# Designing an antibody Fv against a PAS domain S-box-containing protein

Target, from Alphaproteobacteria: MFGSEIEKMVAETIVKKSADAIVGTDRDGCINFWNAGCERIFGYDANFAIGSTLDIIIPANLRARHWEGWQKTIATGESRYGAGDLLSVPAVSSNGTKISVEFTIAMIHDDDGELCGLVATIRDVTEKFSQMKELRKQLAALST

Starting Fv, numbered sequentially along each chain: VH: QVQLVQSGGGLVKPGGSLRLSCAASGFDPSYPRESWIRQAPGKGLEWVSDIMIPRGSTEYADFVKGRLTISRDNVKNSMYLHMNSLRVEDTAVYYCARGRNALSVWGQGTLVTVSA VL: EIVMTQSPGTLSLSPGETATLSCRASQMLIYDLIAWYQQRRGQAPRLLIYGASTRATDTPDRFRGSGSGTDFILTISRLEPEDFAVYYCQYYYVRPRTFGQGTKLEIK

Predicted complex (target, then binder):
Amino acid sequence: MFGSEIEKMVAETIVKKSADAIVGTDRDGCINFWNAGCERIFGYDANFAIGSTLDIIIPANLRARHWEGWQKTIATGESRYGAGDLLSVPAVSSNGTKISVEFTIAMIHDDDGELCGLVATIRDVTEKFSQMKELRKQLAALST
Amino acid sequence: QVQLVQSGGGLVKPGGSLRLSCAASGFDPSYPRESWIRQAPGKGLEWVSDIMIPRGSTEYADFVKGRLTISRDNVKNSMYLHMNSLRVEDTAVYYCARGRNALSVWGQGTLVTVSA
Amino acid sequence: EIVMTQSPGTLSLSPGETATLSCRASQMLIYDLIAWYQQRRGQAPRLLIYGASTRATDTPDRFRGSGSGTDFILTISRLEPEDFAVYYCQYYYVRPRTFGQGTKLEIK
């Protein structure tokens, strides 16, 4: 098997079976794709999430900053979150639980080459973030 | 609670213009999608256009062909349908509606009649 | 591009009976983002069901949505006089936000 058929099969498998959340949006950040990883990590099923904006997973006090960065990303075609310099950022689940996520994004272009949306791969790093914070406390306590 | 109150319909000749208004009496940020849906006499429901709050992105059905334009005034919490180059087949009741996913809040409808 | 086809066009029943209304998509849907609306004569549509099976606020529990993929069903148990109306399904995921042509539920 060669060419676009194998690429299509690989892409479908990654989307369906990835442990990571994969969310797709239009240019405005309105959700149009929400995989099983998103349901597990964020607690919204696809029927609820599709049609919502990304506000549903963004802490209220951070929404303005998020949409400012979003607008810059759309306007320039560049994302600082697509490189290897990732930071844990806060997110919120359906029951209000605060979590830490790392993510990368990719631009989606239509057949005319016009930007029509974004896809993000998101990893729940809440346990990792908590473990690092505890280790830093332990190291600070050992440094007299 | 959000309520939608419509105005602006009427009788117009082919090639004419109208502006339909839809005023919301409350705000609920969980309903970011505003839509125009039309229903020709004795016919079914037909999607016309959407606008997303607050960023104002718009989408249109193919039959619109730039003749109908949706807009929003965020200060007045009002949506408009600007109708130009009207045709007899545009005769319908026009509903505004809002929702997060499906359309959970509907206006009362506004009749637009296009006839010579 | 995706067409929603409702059947039957008209369904004649008596109060107390159970109505079964069908909505079929012209191709497999990735998400079951199907809404059902009720429209009584001279009134605006009212959302009953979204996401194929989730009842909207204030929808009586006698209204039940089901189905997936291409075939979706609205079941109305213990029909009340106010249930005799036109019912529309809608696929609201992608444009166009396509409605079915409607099923008229009329009193026998």
């Amino acid at each position: 098997m060669f060419g676009s058929e194998i690429e299509k099969m690989v892409a479908e498998t990654i989307v369906k079976k990835s442990a990571d959340a994969i969310v797709g949006t239009d240019r405005d950040g309105c959700i149009n794709f929400w995989n099983a990883g998103c349901e597990r990590i964020f607690g919204y099923d696809a029927n609820f999430a599709i049609g919502s904006t990304l506000d549903i997973i963004i802490p209220a006090n951070l929404r303005a900053r998020h949409w400012e960065g979003w607008q810059k990303t759309i306007a320039t075609g560049e994302s600082r979150y697509g490189a290897g310099d990732l930071l844990s950022v806060p997110a919120v689940s359906s029951n209000g639980t605060k979590i830490s996520v790392e993510f990368t994004i990719a631009m989606i272009h239509d057949d005319d080459g016009e930007l029509c949306g974004l896809v993000a791969t998101i990893r729940d790093v809440t346990e990792k973030f908590s473990q690092m914070k505890e280790l830093r406390k332990q190291l600070a306590a050992l440094s007299t | 609670q959000v309520q939608l109150v419509q105005s602006g319909g009427g009788l117009v000749k082919p090639g004419g213009s109208l502006r339909l208004s839809c005023a919301a009496s409350g705000f609920d940020p969980s309903y970011p999608r505003e839509s125009w849906i039309r229903q020709a006499p004795g016919k079914g429901l037909e999607w016309v256009s959407d606008i997303m709050i607050p960023r104002g992105s718009t989408e249109y059905a193919d039959f619109v062909k730039g003749r109908l334009t949706i807009s929003r005034d965020n200060v007045k919490n009002s949506m408009y349908l600007h109708m130009n180059s009207l045709r007899v087949e545009d005769t319908a009741v026009y509903y505004c509606a809002r929702g997060r996913n499906a359309l959970s809040v509907w206006g009362q409808g506004t009749l637009v009649t296009v006839s010579a | 591009e995706i067409v929603m086809t409702q059947s039957p066009g008209t369904l004649s029943l008596s109060p107390g009976e159970t109505a079964t209304l069908s909505c079929r998509a012209s191709q497999m849907l990735i998400y079951d983002l199907i809404a059902w609306y009720q429209q009584r004569r001279g009134q605006a549509p009212r959302l009953l069901i979204y996401g194929a099976s989730t009842r909207a606020t204030d929808t009586p529990d006698r209204f039940r949505g089901s189905g997936s993929g291409t075939d979706f069903i609205l079941t109305i148990s213990r029909l009340e006089p106010e249930d005799f109306a036109v019912y529309y399904c809608q696929y609201y995921y992608v444009r166009p936000r396509t409605f079915g042509q409607g099923t008229k539920l009329e009193i026998k």

All structures here are computed, and every verdict on binding is a prediction from a modelled interface, not a measurement.

## 1. Heavy M52R/R100H/A102Q

Heavy M52, in CDR-H2, rests against target C30. In CDR-H3, R100 lies along target F48 and S52 and hydrogen-bonds to the F48 backbone, while A102 has no lasting contact.

The mutant ranks higher than the starting design and becomes the template for further edits. Heavy R52 still meets C30, and Q102 stays unengaged. H100 keeps the arginine's contacts and adds hydrogen bonds to target S52 and the I50 backbone, although heavy N101 loses its bonds to the target's N47 and F48 backbone. A compact polar ring may suit this loop, but the edits share the credit.

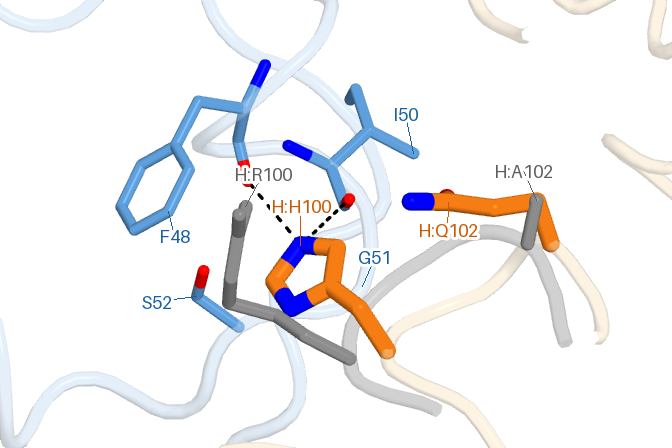
Heavy R100H/A102Q near target F48, I50, G51 and S52, with old side chains gray, new ones orange and target residues blue. In every panel, a dashed line is a polar contact in that particular model; some don't hold up in repeat predictions, and the text doesn't count them.

## 2. Heavy S30E/Y31F and light P96I

Heavy S30 and Y31, in CDR-H1, and light P96, in CDR-L3, make no steady contact with the target.

The modelled interaction gets stronger, and all three edits are carried forward. None of the new side chains engages the target steadily either. Light V94 gains contact with target N32, while heavy R55 and S57 leave target D28 and heavy H100 lies less closely against target S52. These shifts offer no clear explanation.

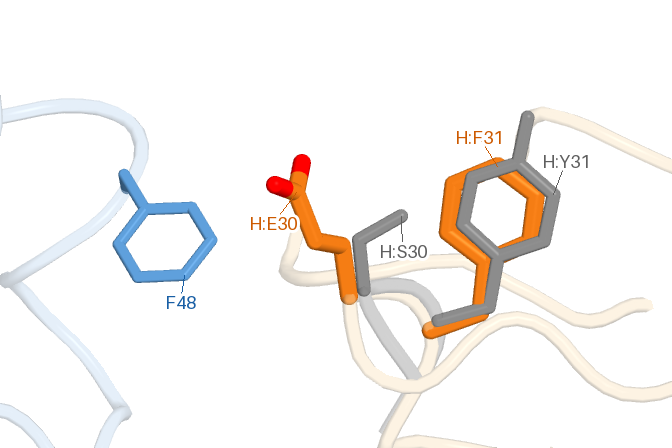
Heavy S30E/Y31F near target F48, with the old binder laid onto the new pose.

## 3. Light L33I/Y50H/Y93L

Light L33, in CDR-L1, touches target N47 and I50, and framework Y50 also touches N47. Y93, in CDR-L3, lies against target N32 and I50 and hydrogen-bonds to the N32 backbone.

This mutant ranks far lower and is dropped. It cannot be placed reliably on the target, so its contacts are unknown. Leucine lacks tyrosine's hydroxyl and isoleucine branches closer to the backbone than leucine, either of which could disturb the fit around target I50.

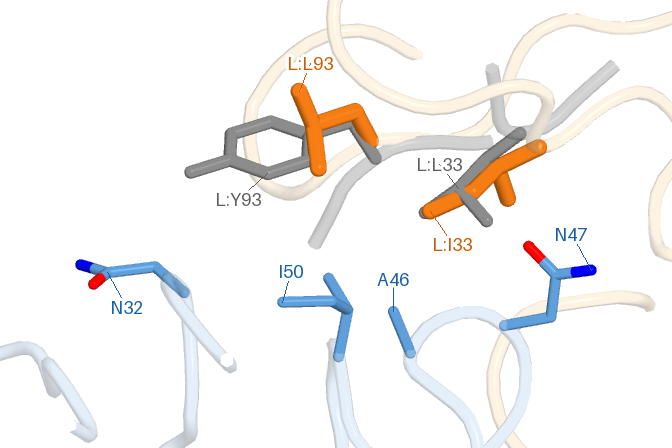
Light L33I/Y93L near target N32, A46, N47 and I50.

## 4. Light Y50E/V94R

Light Y50 leans on target N47, and V94, in CDR-L3, sits against target C30 and N32.

The predicted interaction weakens, so the template stays. Light E50 makes no steady contact and R94 only grazes N32, though heavy H100 gains contact with target G51 and S52. The charged replacements seem unable to reproduce the close fit of the neutral residues.

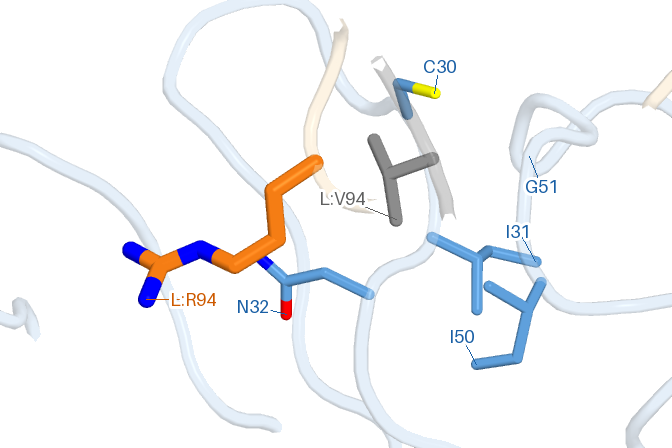
Light V94R near target C30, N32 and I50.

## 5. Heavy N101G and light Y50R/Y93I

Heavy N101, in CDR-H3, hydrogen-bonds to the backbone of target I50. Light Y50 touches target N47, and Y93 covers target N32 and I50 while bonding to the N32 backbone.

The mutant falls far below the template and is discarded, with no trustworthy binding position. Glycine and isoleucine offer no side-chain hydrogen bonds, so both chains may lose their hold on the target backbone together.

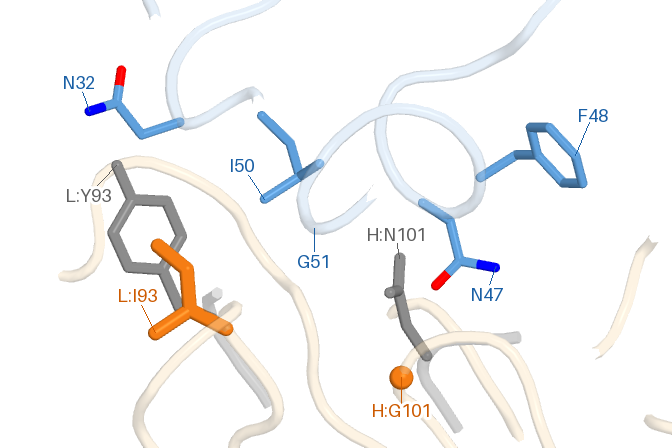
Heavy N101G and light Y93I, laid onto the earlier design's pose near target N32, N47, F48 and I50.

## 6. Heavy E30F and light Y31I

Heavy E30 has no steady partner. Light Y31, in CDR-L1, nestles among target F33, A46 and I50 and hydrogen-bonds to the W34 backbone.

The modelled interaction becomes much weaker, and neither edit is kept. The complex is too uncertain to show contacts. Light Y31I is the likelier cause: isoleucine is hydrophobic but has neither the reach of the ring nor its hydroxyl.

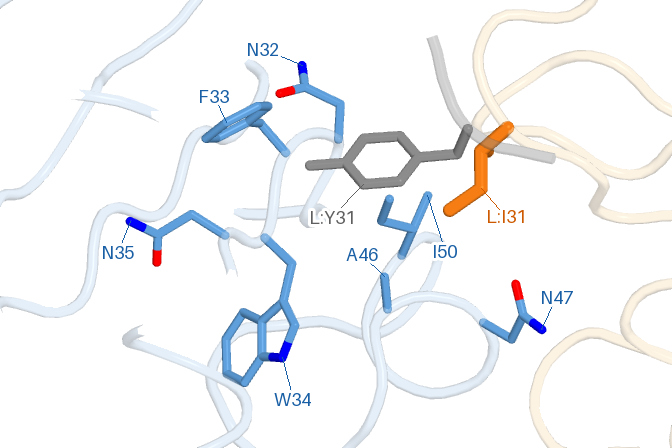
Light Y31I near target F33, W34, A46 and I50.

## 7. Heavy R52P and light Y50H/Y92F

Heavy R52 brushes target C30, G51 and T53. Light Y50 touches target N47, and Y92, in CDR-L3, hydrogen-bonds to it.

The template is retained, as the mutant ranks lower. Heavy P52 and light H50 lose contact, and light F92 only skims target I50 and G51. Heavy H100 gains contact with G51 and a bond to the I50 backbone. Proline may constrain CDR-H2, but its effect cannot be separated from the losses at N47.

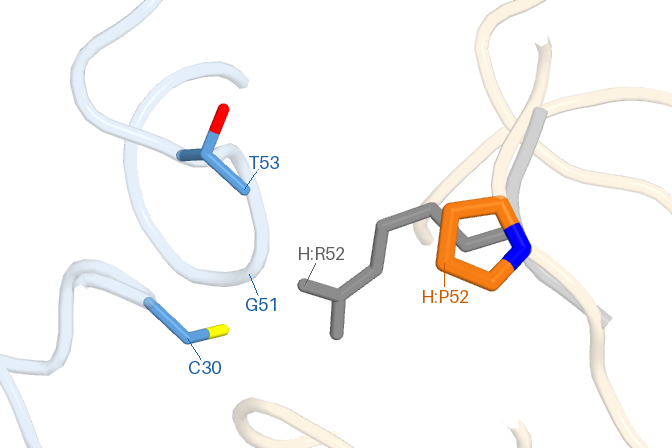
Heavy R52P near target C30, G51 and T53.

## 8. Heavy S104G and light L29N

Neither heavy S104, in CDR-H3, nor light L29, in CDR-L1, has a lasting target contact.

The mutant ranks higher and becomes the template. The new residues also stay off the target, but heavy F31 now reaches target D55 and I56, and heavy R55 meets target T53. The benefit is probably indirect, perhaps through a change in how the loops sit.

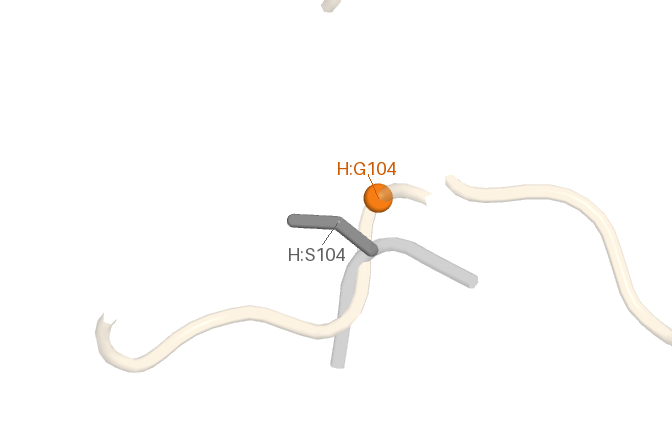
Heavy S104G, with no target residue close enough to be drawn.

## 9. Heavy R55N/N101G and light R95N

Heavy R55, in CDR-H2, lies against target T53 and W67, and N101 now hydrogen-bonds to the backbone of target N47, F48 and I50. Light R95, in CDR-L3, touches target C30 and forms salt bridges with D26 and D28.

Predicted binding is far weaker, and the mutant is set aside. Heavy N55 scarcely reaches T53, heavy G101 and light N95 disengage, and heavy F31 leaves target D55. Shorter, neutral residues give up reach, hydrogen bonds and charge pairing at once, which plausibly explains the large drop.

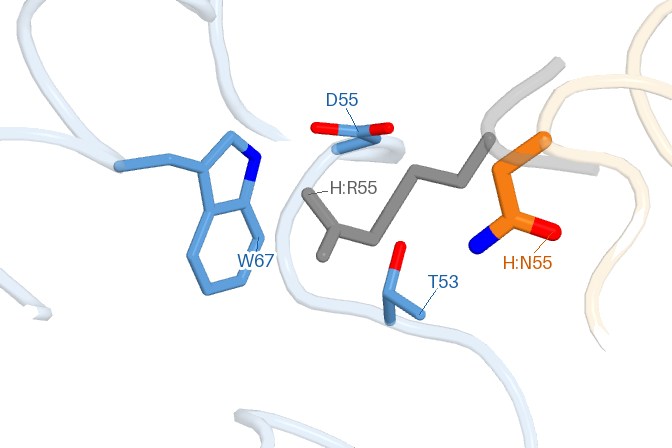
Heavy R55N near target T53, D55 and W67.

## 10. Heavy R52A/P54E and light Y93W

Heavy R52 now bonds to the target's G51 backbone and touches S52, while P54, also in CDR-H2, grazes target D55 and R63. Light Y93 bonds to the target's N32 backbone and touches I50.

The mutant ranks lower and is not adopted. Heavy E54 forms a salt bridge with R63, but heavy A52 loses contact and heavy R33 also releases the G51 backbone. Light W93 keeps I50 without the bond to N32. The new ion pair apparently does not repay the lost hydrogen bonds.

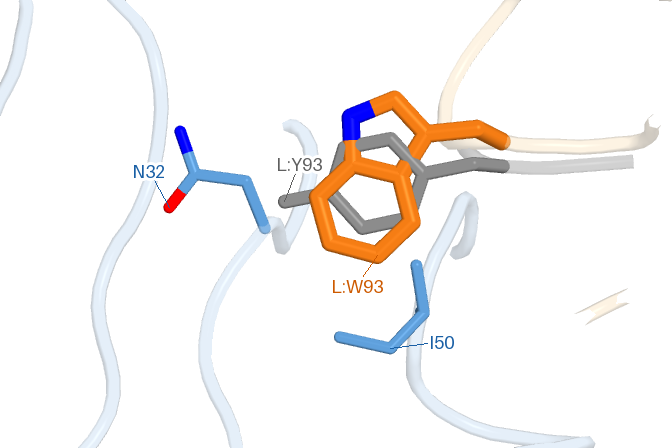
Light Y93W near target N32 and I50.

## 11. Heavy F31Y and light Y50H/Y92S

Heavy F31 sits among target F48, D55, I56 and R63. Light Y50 touches target N47, and Y92 hydrogen-bonds to it.

The ranking is essentially unchanged, and the template stands. None of the new residues holds a steady contact, and heavy R33, R55 and N101 lose links to target G51, T53 and F48, respectively. However, heavy P32 meets F48, H100 meets G51, and R55 forms a salt bridge with target D55. This rearrangement may compensate, and it suggests that light Y50 and Y92 are replaceable.

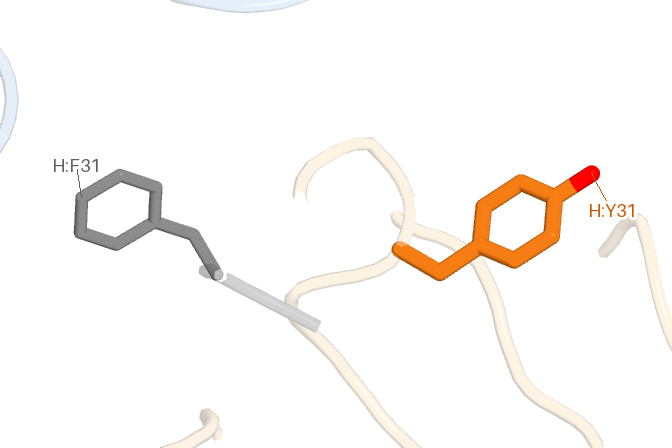
Heavy F31Y, with the old binder laid onto the new pose and no target residue close enough to be drawn.

## 12. Heavy F31Y and light Y31N/Y93K

Heavy F31 contacts target F48, D55, I56 and R63. Light Y31 touches target F33, A46 and I50, light Y93 also touches I50, and they bond to the target backbone at W34 and N32, respectively.

The mutant ranks far lower and is rejected, with no dependable model of its complex. Because heavy F31Y is tolerated in mutant 11, suspicion falls on the light chain, where asparagine and lysine remove the aromatic cover from target I50.

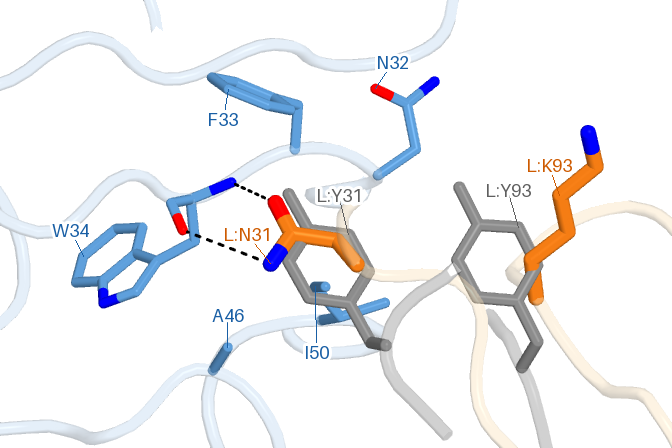
Light Y31N/Y93K near target N32, F33, W34, A46 and I50.

## 13. Heavy E30Y/R52A/R55H

Heavy E30 now forms a salt bridge with target R63. R52 bonds to the target's G51 backbone and touches S52, and R55 lies against target T53 and W67.

The modelled interaction gets weaker, leaving the template in place. Heavy Y30 trades the salt bridge for contact with target F48, A52 disengages, and H55 only brushes target T53 and D55. Heavy F31 leaves D55, while light V94 gains target C30. The shorter replacements for arginine probably fall short of this surface.

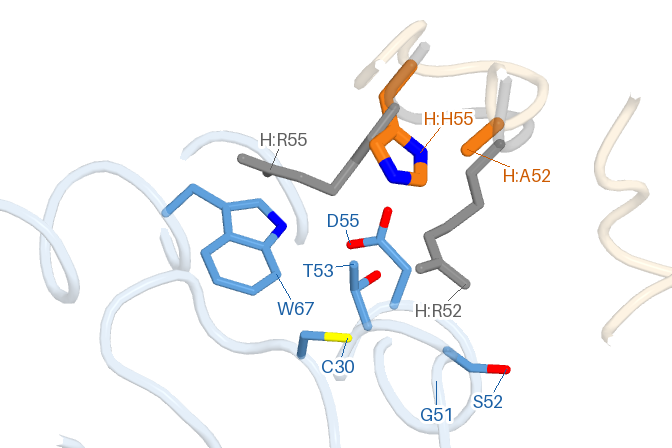
Heavy R52A/R55H near target G51, S52, T53, D55 and W67.

## 14. Light Y31R/L33N

Light Y31 fits among target F33, A46 and I50 and bonds to the W34 backbone. L33 touches target N47 and I50.

Predicted binding drops sharply, and the edits are abandoned. No reliable placement emerges. A charge and an amide are probably poor partners for this largely hydrophobic patch.

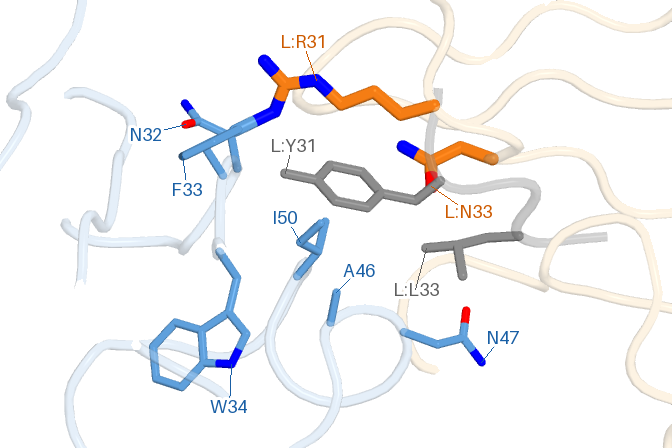
Light Y31R/L33N near target F33, W34, A46, N47 and I50.

## 15. Light Y31H/L33T

The same pair changes: light Y31, with its contacts to target F33, W34, A46 and I50, and L33, beside target N47 and I50.

The mutant ranks far lower and is not kept. Light H31 retains only I50, light T33 hardly reaches N47, and heavy Q102 loses the hydrogen bond it makes to N47 in the template. Histidine preserves a ring but seems too short to fill the site and reach the W34 backbone.

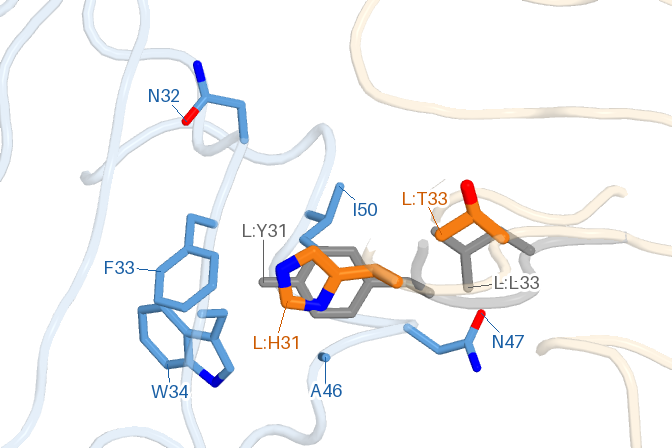
Light Y31H/L33T near target F33, W34, A46, N47 and I50.

## What the predictions favor

Mutant 8 is the best overall, combining heavy S30E/Y31F/M52R/R100H/A102Q/S104G with light L29N/P96I. It ranks far above the starting design, and its predicted interface is moderately confident.

Final sequence: VH: QVQLVQSGGGLVKPGGSLRLSCAASGFDPEFPRESWIRQAPGKGLEWVSDIRIPRGSTEYADFVKGRLTISRDNVKNSMYLHMNSLRVEDTAVYYCARGHNQLGVWGQGTLVTVSA VL: EIVMTQSPGTLSLSPGETATLSCRASQMNIYDLIAWYQQRRGQAPRLLIYGASTRATDTPDRFRGSGSGTDFILTISRLEPEDFAVYYCQYYYVRIRTFGQGTKLEIK

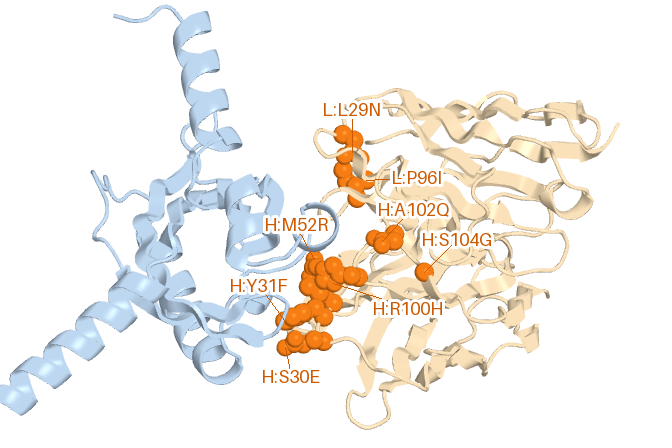
The final complex, with the target pale blue, the binder pale orange and side chains that differ from the start as orange spheres.

Since every mutant combines edits, the preferences at single positions are inferences. The predictions most clearly favor hydrophobic cover around target I50, paired with hydrogen bonds to the nearby strand backbone. Tyrosines at light 31 and 93 supply both, and leucine at light 33 completes the patch.

Along target N47 to S52, the models favor hydrogen-bonding side chains: histidine, asparagine and glutamine at heavy 100 to 102, and arginine at heavy 33 and 52. Farther out, light R95 complements target D26 and D28, heavy E30 pairs with target R63, and heavy R55 reaches target T53 and W67. Heavy 31 and light 50 and 92 appear more forgiving.

The changes to avoid are replacing light Y31, L33 or Y93, putting glycine at heavy 101, and shortening the interface arginines. Every mutant that does any of these ranks lower than its template.